Designing a minibinder against a Hyphomicrobiales HEAT repeat domain-containing protein

The target is a HEAT repeat domain-containing protein from Hyphomicrobiales, possibly just one domain of it.

Target sequence: MLTGGHPNSLGRTLDVVECVLDDHERFEELYQCYFSDDEVVRLRTSNAIRRVFKEHPEWFEDYVERLMTEITQIDQPSTKWTLSQLWLEYRSRLTGDQMERAKEYLVVTLHEEDDWIVLNMTMKTLQHFVKDDPSLIPKIAERARLLAKDRRNSVAKGAVKLLNAAGEPVDLLK

Starting binder sequence: NKSELLEEFKKALEEYAENGTISEAIALFYKYADEFADQNDDDDDDDFFDFPDEFQDVFFEVIQ

Predicted starting complex, target first:
């Protein structure tokens, strides 16, 4: 099922998830789909993996180092926004070193990306992280103020929420 | 509301499945996800995290 169509077809994402939930070895097959040349397969993979982690959060702990070293290299919006979601959802399972690498990822992604879903998921995660680590605030405040003026309403609203969580002033001249 | 947007999105995708490209389907996904985010601007963060998943579910149900 997974390997039978994995290069160019994952089948229905929910069927893949159900198949993988019973077998950690099939999860490795799903993980390998991240490296497909097909952007739709990679999109399906990000969605499926996050769903599997909801049922098996201990599998996140087994894969976090590979996520941080291999999957962060994939230049695709769905991959990037899903990583930002995972860092928030599983922050209690990160080591101190992994937490610092997650923070670095979020700061870089906030500055370098323009996709509105990537930006919003990254800002949502940062809202929680700045409450626990104020040293992030000077690294993101200028960028967040720029994004608060973005013509895309969802981006601007997300940036205002981030600034509020950080205790930073919001530019009233939007 | 969310239910109406999901139904509109599904209908638009079904037209794509007959005549469109995958790039057009992805553009529809971004459009409806953005429209939903605009309409649901309250502080319910859990609903926002679920938003892309529900639209992704519809997307993958229709496409392939």
């Amino acid at each position: 099922m997974l390997t039978g169509g994995h290069p160019n077809s994952l089948g229905r994402t929910l069927d893949v998830v159900e198949c993988v939930l019973d077998d950690h070895e099939r999860f490795e097959e799903l993980y390998q789909c991240y490296f497909s040349d097909d952007e739709v397969v990679r999109l399906r993979t990000s969605n499926a993996i996050r769903r599997v982690f909801k049922e098996h959060p201990e599998w996140f702990e087994d894969y976090v180092e590979r996520l941080m070293t291999e999957i962060t290299q994939i230049d695709q919006p769905s991959t990037k926004w899903t990583l930002s979601q995972l860092w928030l959802e599983y922050r209690s399972r990160l080591t101190g070193d992994q937490m610092e690498r997650a923070k670095e990822y979020l700061v870089v992604t906030l500055h370098e990306e323009d996709d509105w879903i990537v930006l919003n998921m990254t800002m949502k995660t940062l809202q929680h992280f700045v409450k626990d680590d104020p040293s992030l605030i000077p690294k993101i405040a200028e960028r967040a103020r720029l994004l608060a003026k973005d013509r895309r309403n969802s981006v601007a609203k997300g940036a205002v929420k981030l600034l509020n969580a950080a205790g930073e002033p919001v530019d009233l001249l939007k | 509301n969310k239910s109406e947007l999901l139904e509109e999105f599904k209908k638009a995708l079904e037209e794509y499945a007959e005549n469109g490209t995958i790039s057009e389907a992805i553009a529809l996904f971004y459009k409806y996800a953005d429209e939903f985010a605009d309409q649901n601007d309250d502080d319910d963060d859990d609903d926002f995290f679920d938003f892309p998943d529900e639209f992704q579910d519809v997307f993958f149900e229709v496409i392939q």

All structures and binding outcomes described here are computed predictions, not measurements.

1. D50N changes a binder loop residue, Asp50, that has no stable contact with the target. The variant is annotated as affinity-enhancing in the prediction and becomes the parent sequence. Asn50 hydrogen-bonds to target Arg50. Elsewhere, binder Asp45 gains a salt bridge to target Lys161, and binder Phe60 reaches target Val40. The neutral amide may help both through its hydrogen bond and by easing repulsion within a very acidic loop.

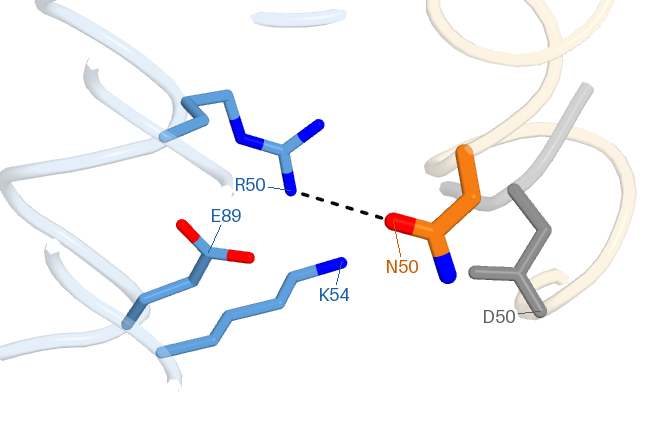
Close-up of D50N near target Arg50, Lys54 and Glu89, with the old side chain gray, the new one orange and target residues blue. The close-ups each come from a single predicted structure, whose polar contacts are dashed; the text goes by what most predictions agree on, which may be fewer bonds.

2. A33W, D45E, F60D and Q64W come together. In the parent, Ala33 rests on target Trp116, Asp45 pairs with target Lys124 and Lys161, Phe60 covers target Val40, Leu43 and Arg44, and Gln64 shares a backbone hydrogen bond with target Asn8. Under this variant, interaction is predicted to be strongly disfavoured, and the parent stays. No reliable complex emerges. Crowding at 33 and a charge on a greasy patch at 60 are plausible causes, but neither is isolated.

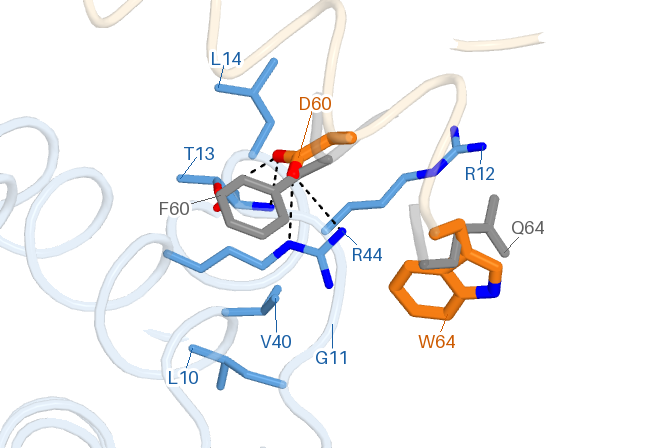
F60D and Q64W, with target residues including Leu10, Arg12, Val40 and Arg44.

3. This variant combines D34K, F51L, P52H and D57E. Binder Asp34 hydrogen-bonds to target Trp116, Phe51 packs against target Trp116, Ile117 and Met121, Pro52 meets target Trp81 and Met121, and Asp57 forms a salt bridge with target Arg51. The computed call is that binding is down, so the parent is kept. Leu51 loses steady contact, while Lys34 and Glu57 touch their partners without the polar bonds. Binder Asn50 also loses its hydrogen bond. His52 adds target Ile117, but this and other new packing apparently fail to compensate.

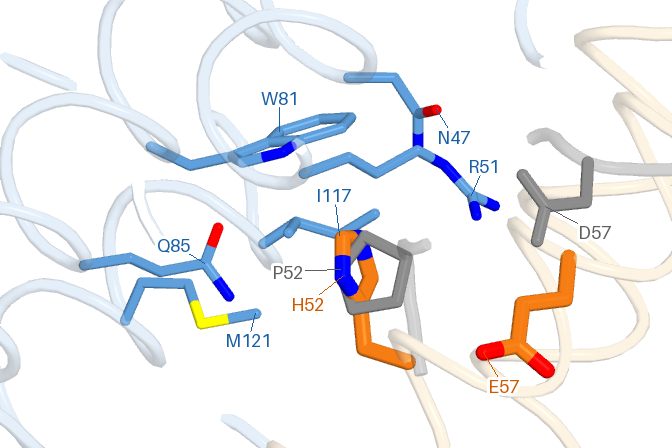
P52H and D57E, with target residues including Arg51, Trp81, Ile117 and Met121.

4. E61D shortens an acidic side chain in the binder's third helix, where Glu61 only grazes target Arg12. The mutation seems to hurt predicted binding severely and is not kept. The binder can no longer be placed with confidence. Aspartate favours helices less than glutamate does, but the faint original contact does not explain so large an effect.

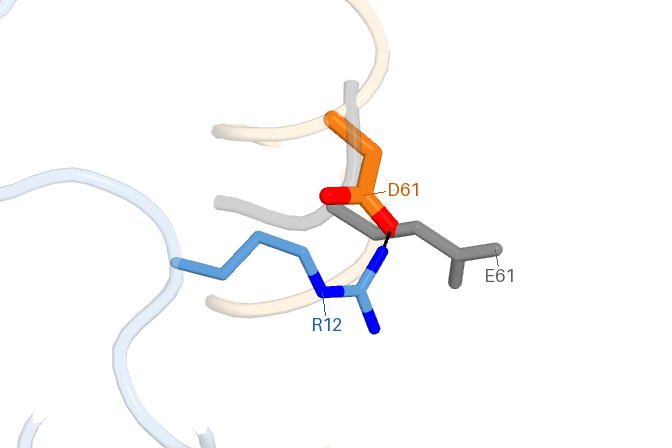
E61D beside target Arg12.

5. Next come F29V, A37L, D41F and F51L. Binder Phe29 lies on target Trp81 and Ile117, Ala37 on target Trp116, and Phe51 on target Trp116, Ile117 and Met121; Asp41 has no lasting partner. The variant is annotated as sharply lowering predicted affinity and is set aside. Its docking is uncertain. Removing two aromatic rings may hollow out the hydrophobic contact, although the other mutations could contribute.

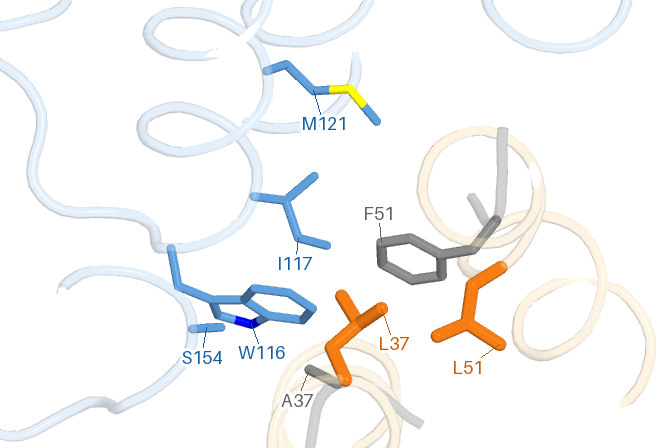
F51L and A37L, with target Trp116, Ile117, Met121 and Ser154.

6. I26M, D38N, F48D and F60L are made together. Binder Ile26 brushes target Glu39, Asp38 has no steady contact, Phe48 packs against target Trp116 and Asn120, and Phe60 against target Val40, Leu43 and Arg44. Interaction is predicted to be favoured, and all four mutations enter the parent sequence. Leu60 retains target Leu43 and Arg44, adds Asn47, and makes a backbone hydrogen bond to Ser9. Binder Asn38 just reaches target Asn153, while Met26 and Asp48 hold no stable contacts. Binder Pro52 gains target Ile117, though Phe49 leaves target Gln85 and Leu88. Leucine may seat the third helix better, but the gain belongs to the whole set.

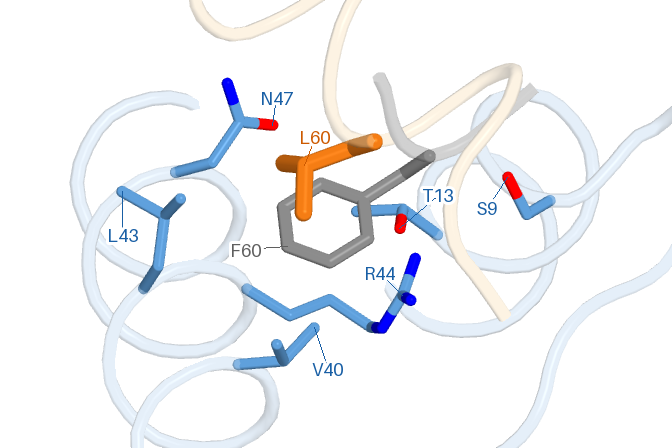
F60L, with target Ser9, Thr13, Val40, Leu43, Arg44 and Asn47.

7. F29W, N38A, Q56N and L60T follow. Binder Phe29 contacts target Trp81 and Ile117, Asn38 skims target Asn153, Gln56 packs on target Leu43 and hydrogen-bonds to Trp81, and Leu60 sits against target Leu43, Arg44 and Asn47. The computed call is that binding is far down, and the parent stands. No dependable binding mode is found. Shorter side chains at 56 and 60 may fall short of their partners, and tryptophan may overfill position 29.

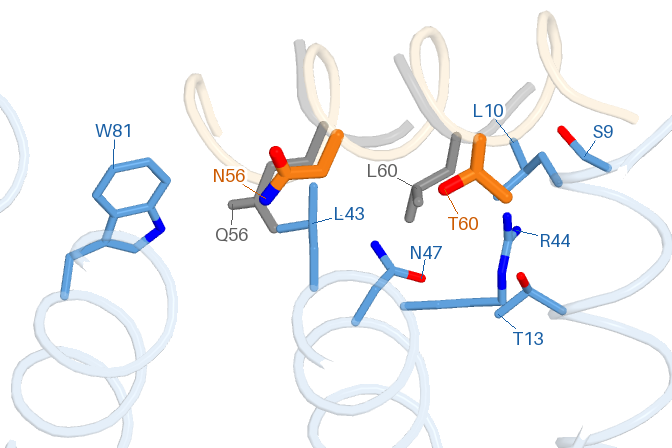
L60T and Q56N overlaid on the parent's pose, with target residues including Leu43, Arg44, Asn47 and Trp81.

8. F59W enlarges binder Phe59, a third-helix residue that leans on target Leu43. It seems to hurt modelled binding greatly and is dropped. The complex loses any well-defined arrangement. Since this is the only mutation, the likely lesson is that the space suits a phenyl ring but not the larger indole.

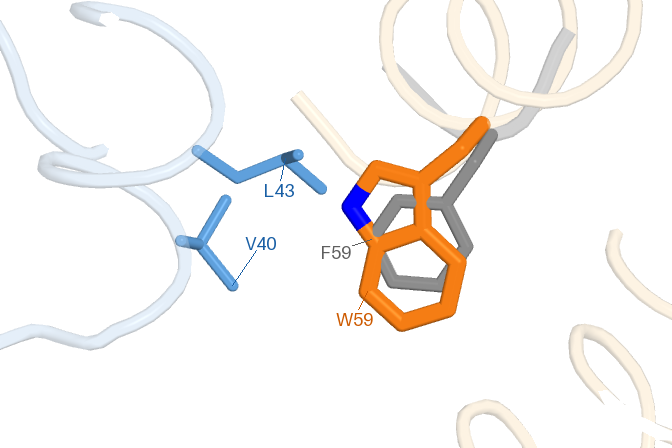
F59W overlaid on the parent's pose, with target Val40 and Leu43.

9. This variant carries Y30I, A37Q, P52T and E61N. Binder Tyr30 hydrogen-bonds to target Asp115 and packs on Trp116 and Ile117. Binder Ala37 touches target Trp116, Pro52 fits against target Trp81, Ile117 and Met121, and Glu61 touches target Leu10. It is annotated as strongly affinity-lowering in the prediction, leaving the parent unchanged. No trustworthy pose results. Isoleucine cannot supply tyrosine's hydrogen bond, and threonine lacks proline's rigid ring, so several losses may add up.

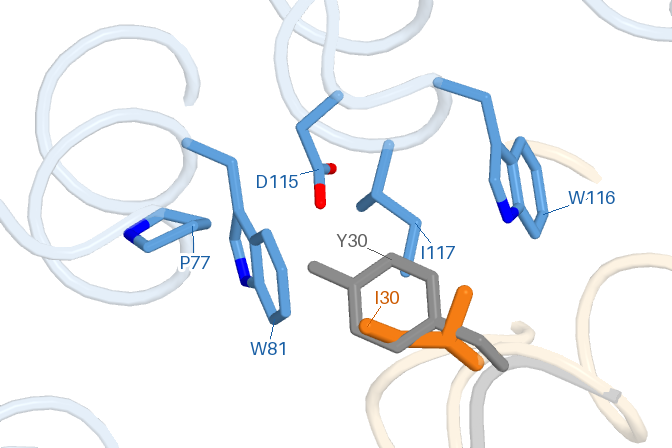
Y30I, with target Pro77, Trp81, Asp115, Trp116 and Ile117.

10. F51Y, Q56R, E61P and I63F are combined. Binder Phe51 rests on target Trp116 and Ile117, Gln56 on target Leu43 and Trp81, Glu61 on target Leu10, and Ile63 on target Val40. Interaction is expected to be heavily disfavoured, and none is retained. The prediction cannot settle on a complex. Arg56 would bring positive charge near target Arg50, and Pro61 could break the helix, though neither is tested alone.

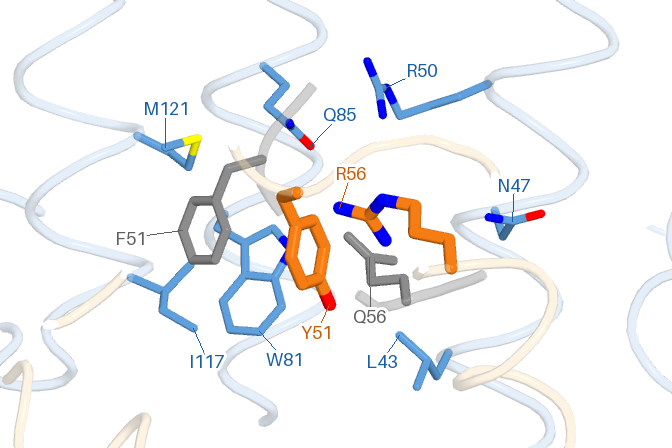
Q56R and F51Y overlaid on the parent's pose, with target residues including Asn47, Arg50, Trp81 and Ile117.

11. The mutations here are F51M, P52G, L60Q and Q64R. Binder Phe51 and Pro52 together cover target Trp81, Trp116, Ile117 and Met121, Leu60 lies against target Leu43, Arg44 and Asn47, and Gln64 touches target Gly4. The computed call is that binding is steeply down, so the parent remains. The binder's position is unresolved. Glycine's flexibility and a polar residue at 60 could weaken both hydrophobic contact areas at once.

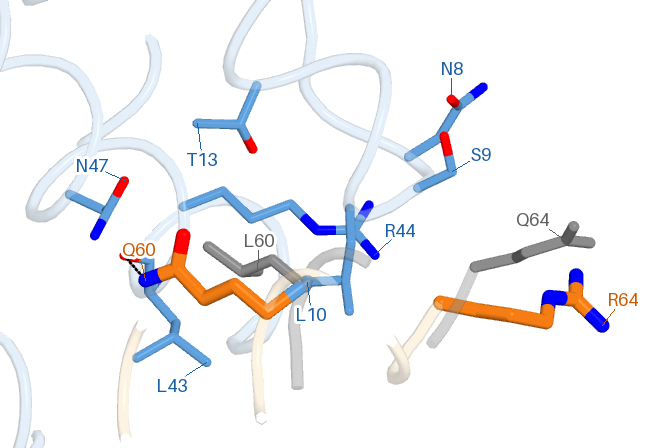
L60Q and Q64R, with target residues including Ser9, Leu10, Leu43 and Arg44.

12. A33W now appears alone, replacing the second-helix alanine whose methyl group meets target Trp116. It seems to hurt predicted binding badly and is not adopted. Again there is no credible docked structure. Alanine probably lets the helix approach the target's indole closely, leaving no room for another. This mutation may have been enough to account for variant 2, although the parent has since changed.

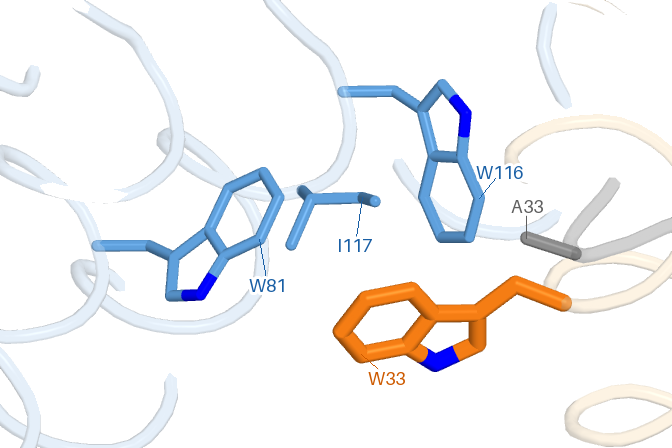
A33W, with target Trp81, Trp116 and Ile117.

13. E7A, D53T, Q56E and E61D come as a set. Binder Glu7 has no steady target contact, Asp53 forms a salt bridge with target Arg50, Gln56 contacts target Leu43 and Trp81, and Glu61 touches target Leu10. The variant is annotated as enhancing predicted affinity and becomes the parent sequence. Thr53 hydrogen-bonds to target Arg50, and Glu56 keeps its hydrogen bond to target Trp81 while adding one to Asn47. Ala7 makes no stable contact, and Asp61 lightly touches target Ser9, Leu10 and Gly11. Binder Phe51 gains target Met121, and Phe59 gains target Val40. Glu56 may suit this basic neighbourhood, but cannot take sole credit. E61D was very damaging in the prediction for variant 4, so its effect appears to depend on the surrounding sequence.

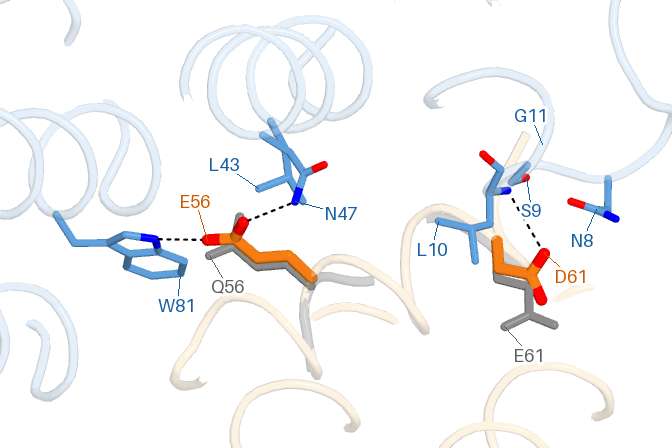
Q56E and E61D, with target residues including Leu10, Leu43, Asn47 and Trp81.

14. E4Q removes a charge from the binder's first helix, where Glu4 has no regular contact with the target. Interaction is predicted to be essentially unaffected, and the parent is kept. Gln4 also stays clear of the target, which probably explains the indifference.

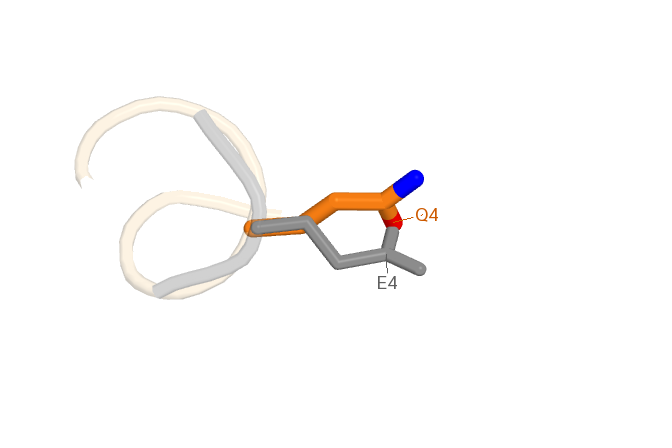
E4Q, with no target residue close enough to draw.

15. D34S, F51L, E56H and F59I are introduced together. Binder Asp34 touches target Trp116, Phe51 packs on target Trp116 and Met121, Glu56 hydrogen-bonds to target Asn47 and Trp81, and Phe59 covers target Val40 and Leu43. The computed call is that binding is down by a wide margin, and the parent holds. No convincing complex forms in the model. Losing both rings along with the carboxylate at 56 may remove too much support.

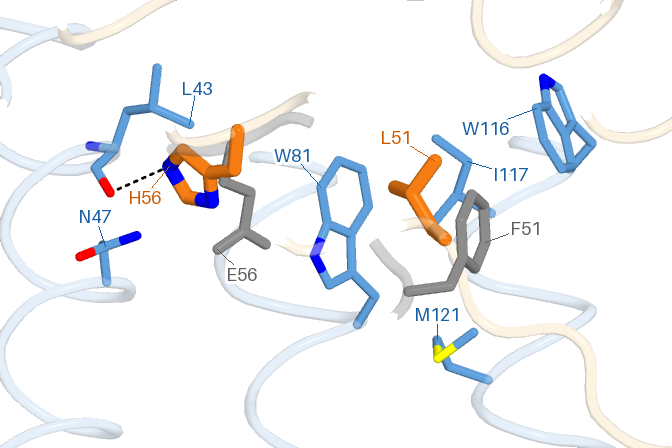
E56H and F51L, with target Leu43, Asn47, Trp81, Trp116, Ile117 and Met121.

16. This variant has I22T, D34K, F49L and V62M. Binder Ile22 packs on target Glu39 and Val40, Asp34 on target Trp116, and Phe49 on target Glu89; Val62 has no stable contact. The combination seems to hurt predicted binding and is not carried forward. Thr22 keeps target Glu39 but loses Val40, Leu49 shifts to target Lys124, Lys34 still touches target Trp116, and Met62 finds no partner. Reduced hydrophobic packing may be responsible. D34K also appears in variant 3, but never alone.

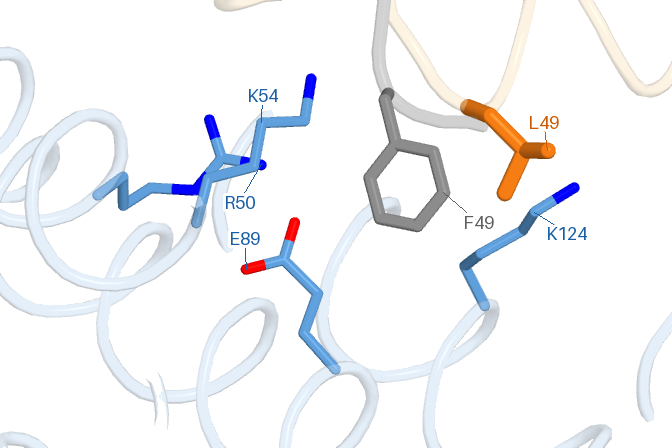
F49L, with target Arg50, Lys54, Glu89 and Lys124.

17. Q39A trims a binder loop residue, Gln39, that has no persistent target contact. The variant is annotated as roughly affinity-preserving in the prediction, and the parent stays. Ala39 likewise makes no steady contact, suggesting that this side chain contributes little.

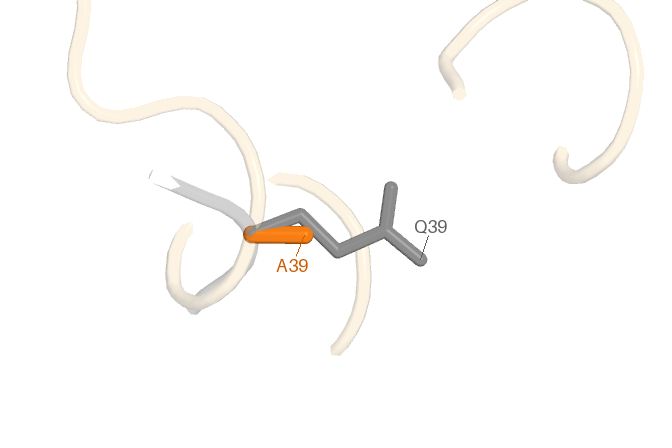
Q39A, with no target residue near enough to be shown.

The best design overall is variant 13, carrying E7A, I26M, D38N, F48D, D50N, D53T, Q56E, F60L and E61D. It is predicted to bind far better than the starting design, with a confidently modelled interface.

Final binder sequence: NKSELLAEFKKALEEYAENGTISEAMALFYKYADEFANQNDDDDDDDDFNFPTEFEDVFLDVIQ

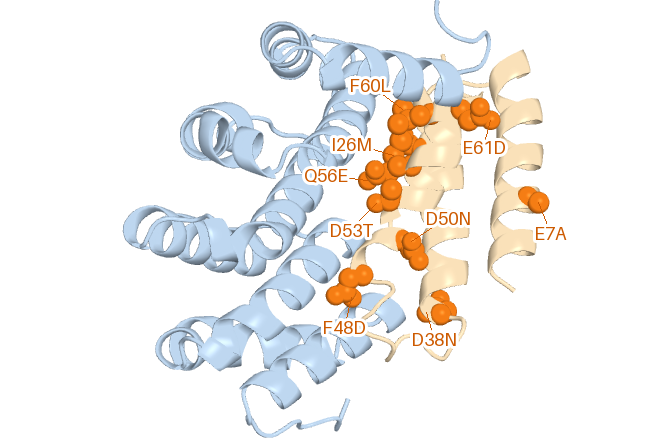
The final complex, with the target pale blue, the binder pale orange and side chains that differ from the start as orange spheres.

The predictions favour a binder that covers two hydrophobic areas with closely sized side chains. Around target Trp81, Trp116, Ile117 and Met121, they favour binder Phe29, Tyr30, Phe51 and Pro52, with Tyr30 also hydrogen-bonding to target Asp115. Small alanines at binder positions 33 and 37 lie against target Trp116. Around target Val40 and Leu43, the favoured binder residues are the nonpolar Ile22, Phe59, Leu60 and Ile63.

The neighbouring polar surface is predicted to suit hydrogen-bonding and acidic groups. Binder Thr53 meets target Arg50, Glu56 bridges target Asn47 and Trp81, Asp57 pairs with target Arg51, and Asp48 pairs with target Lys124 in the final model. More negative charge is not always preferred, since neutral asparagine at binder position 50 improves the prediction by itself.

The clearest things to avoid are tryptophan at binder positions 33 and 59, each strongly disfavoured alone. The predictions also argue against replacing Phe51 or Pro52, or making position 60 polar, though that evidence comes only from combined mutations. Binder position 61 needs checking in each new background, while positions 4 and 39 tolerate the changes tried with little predicted effect.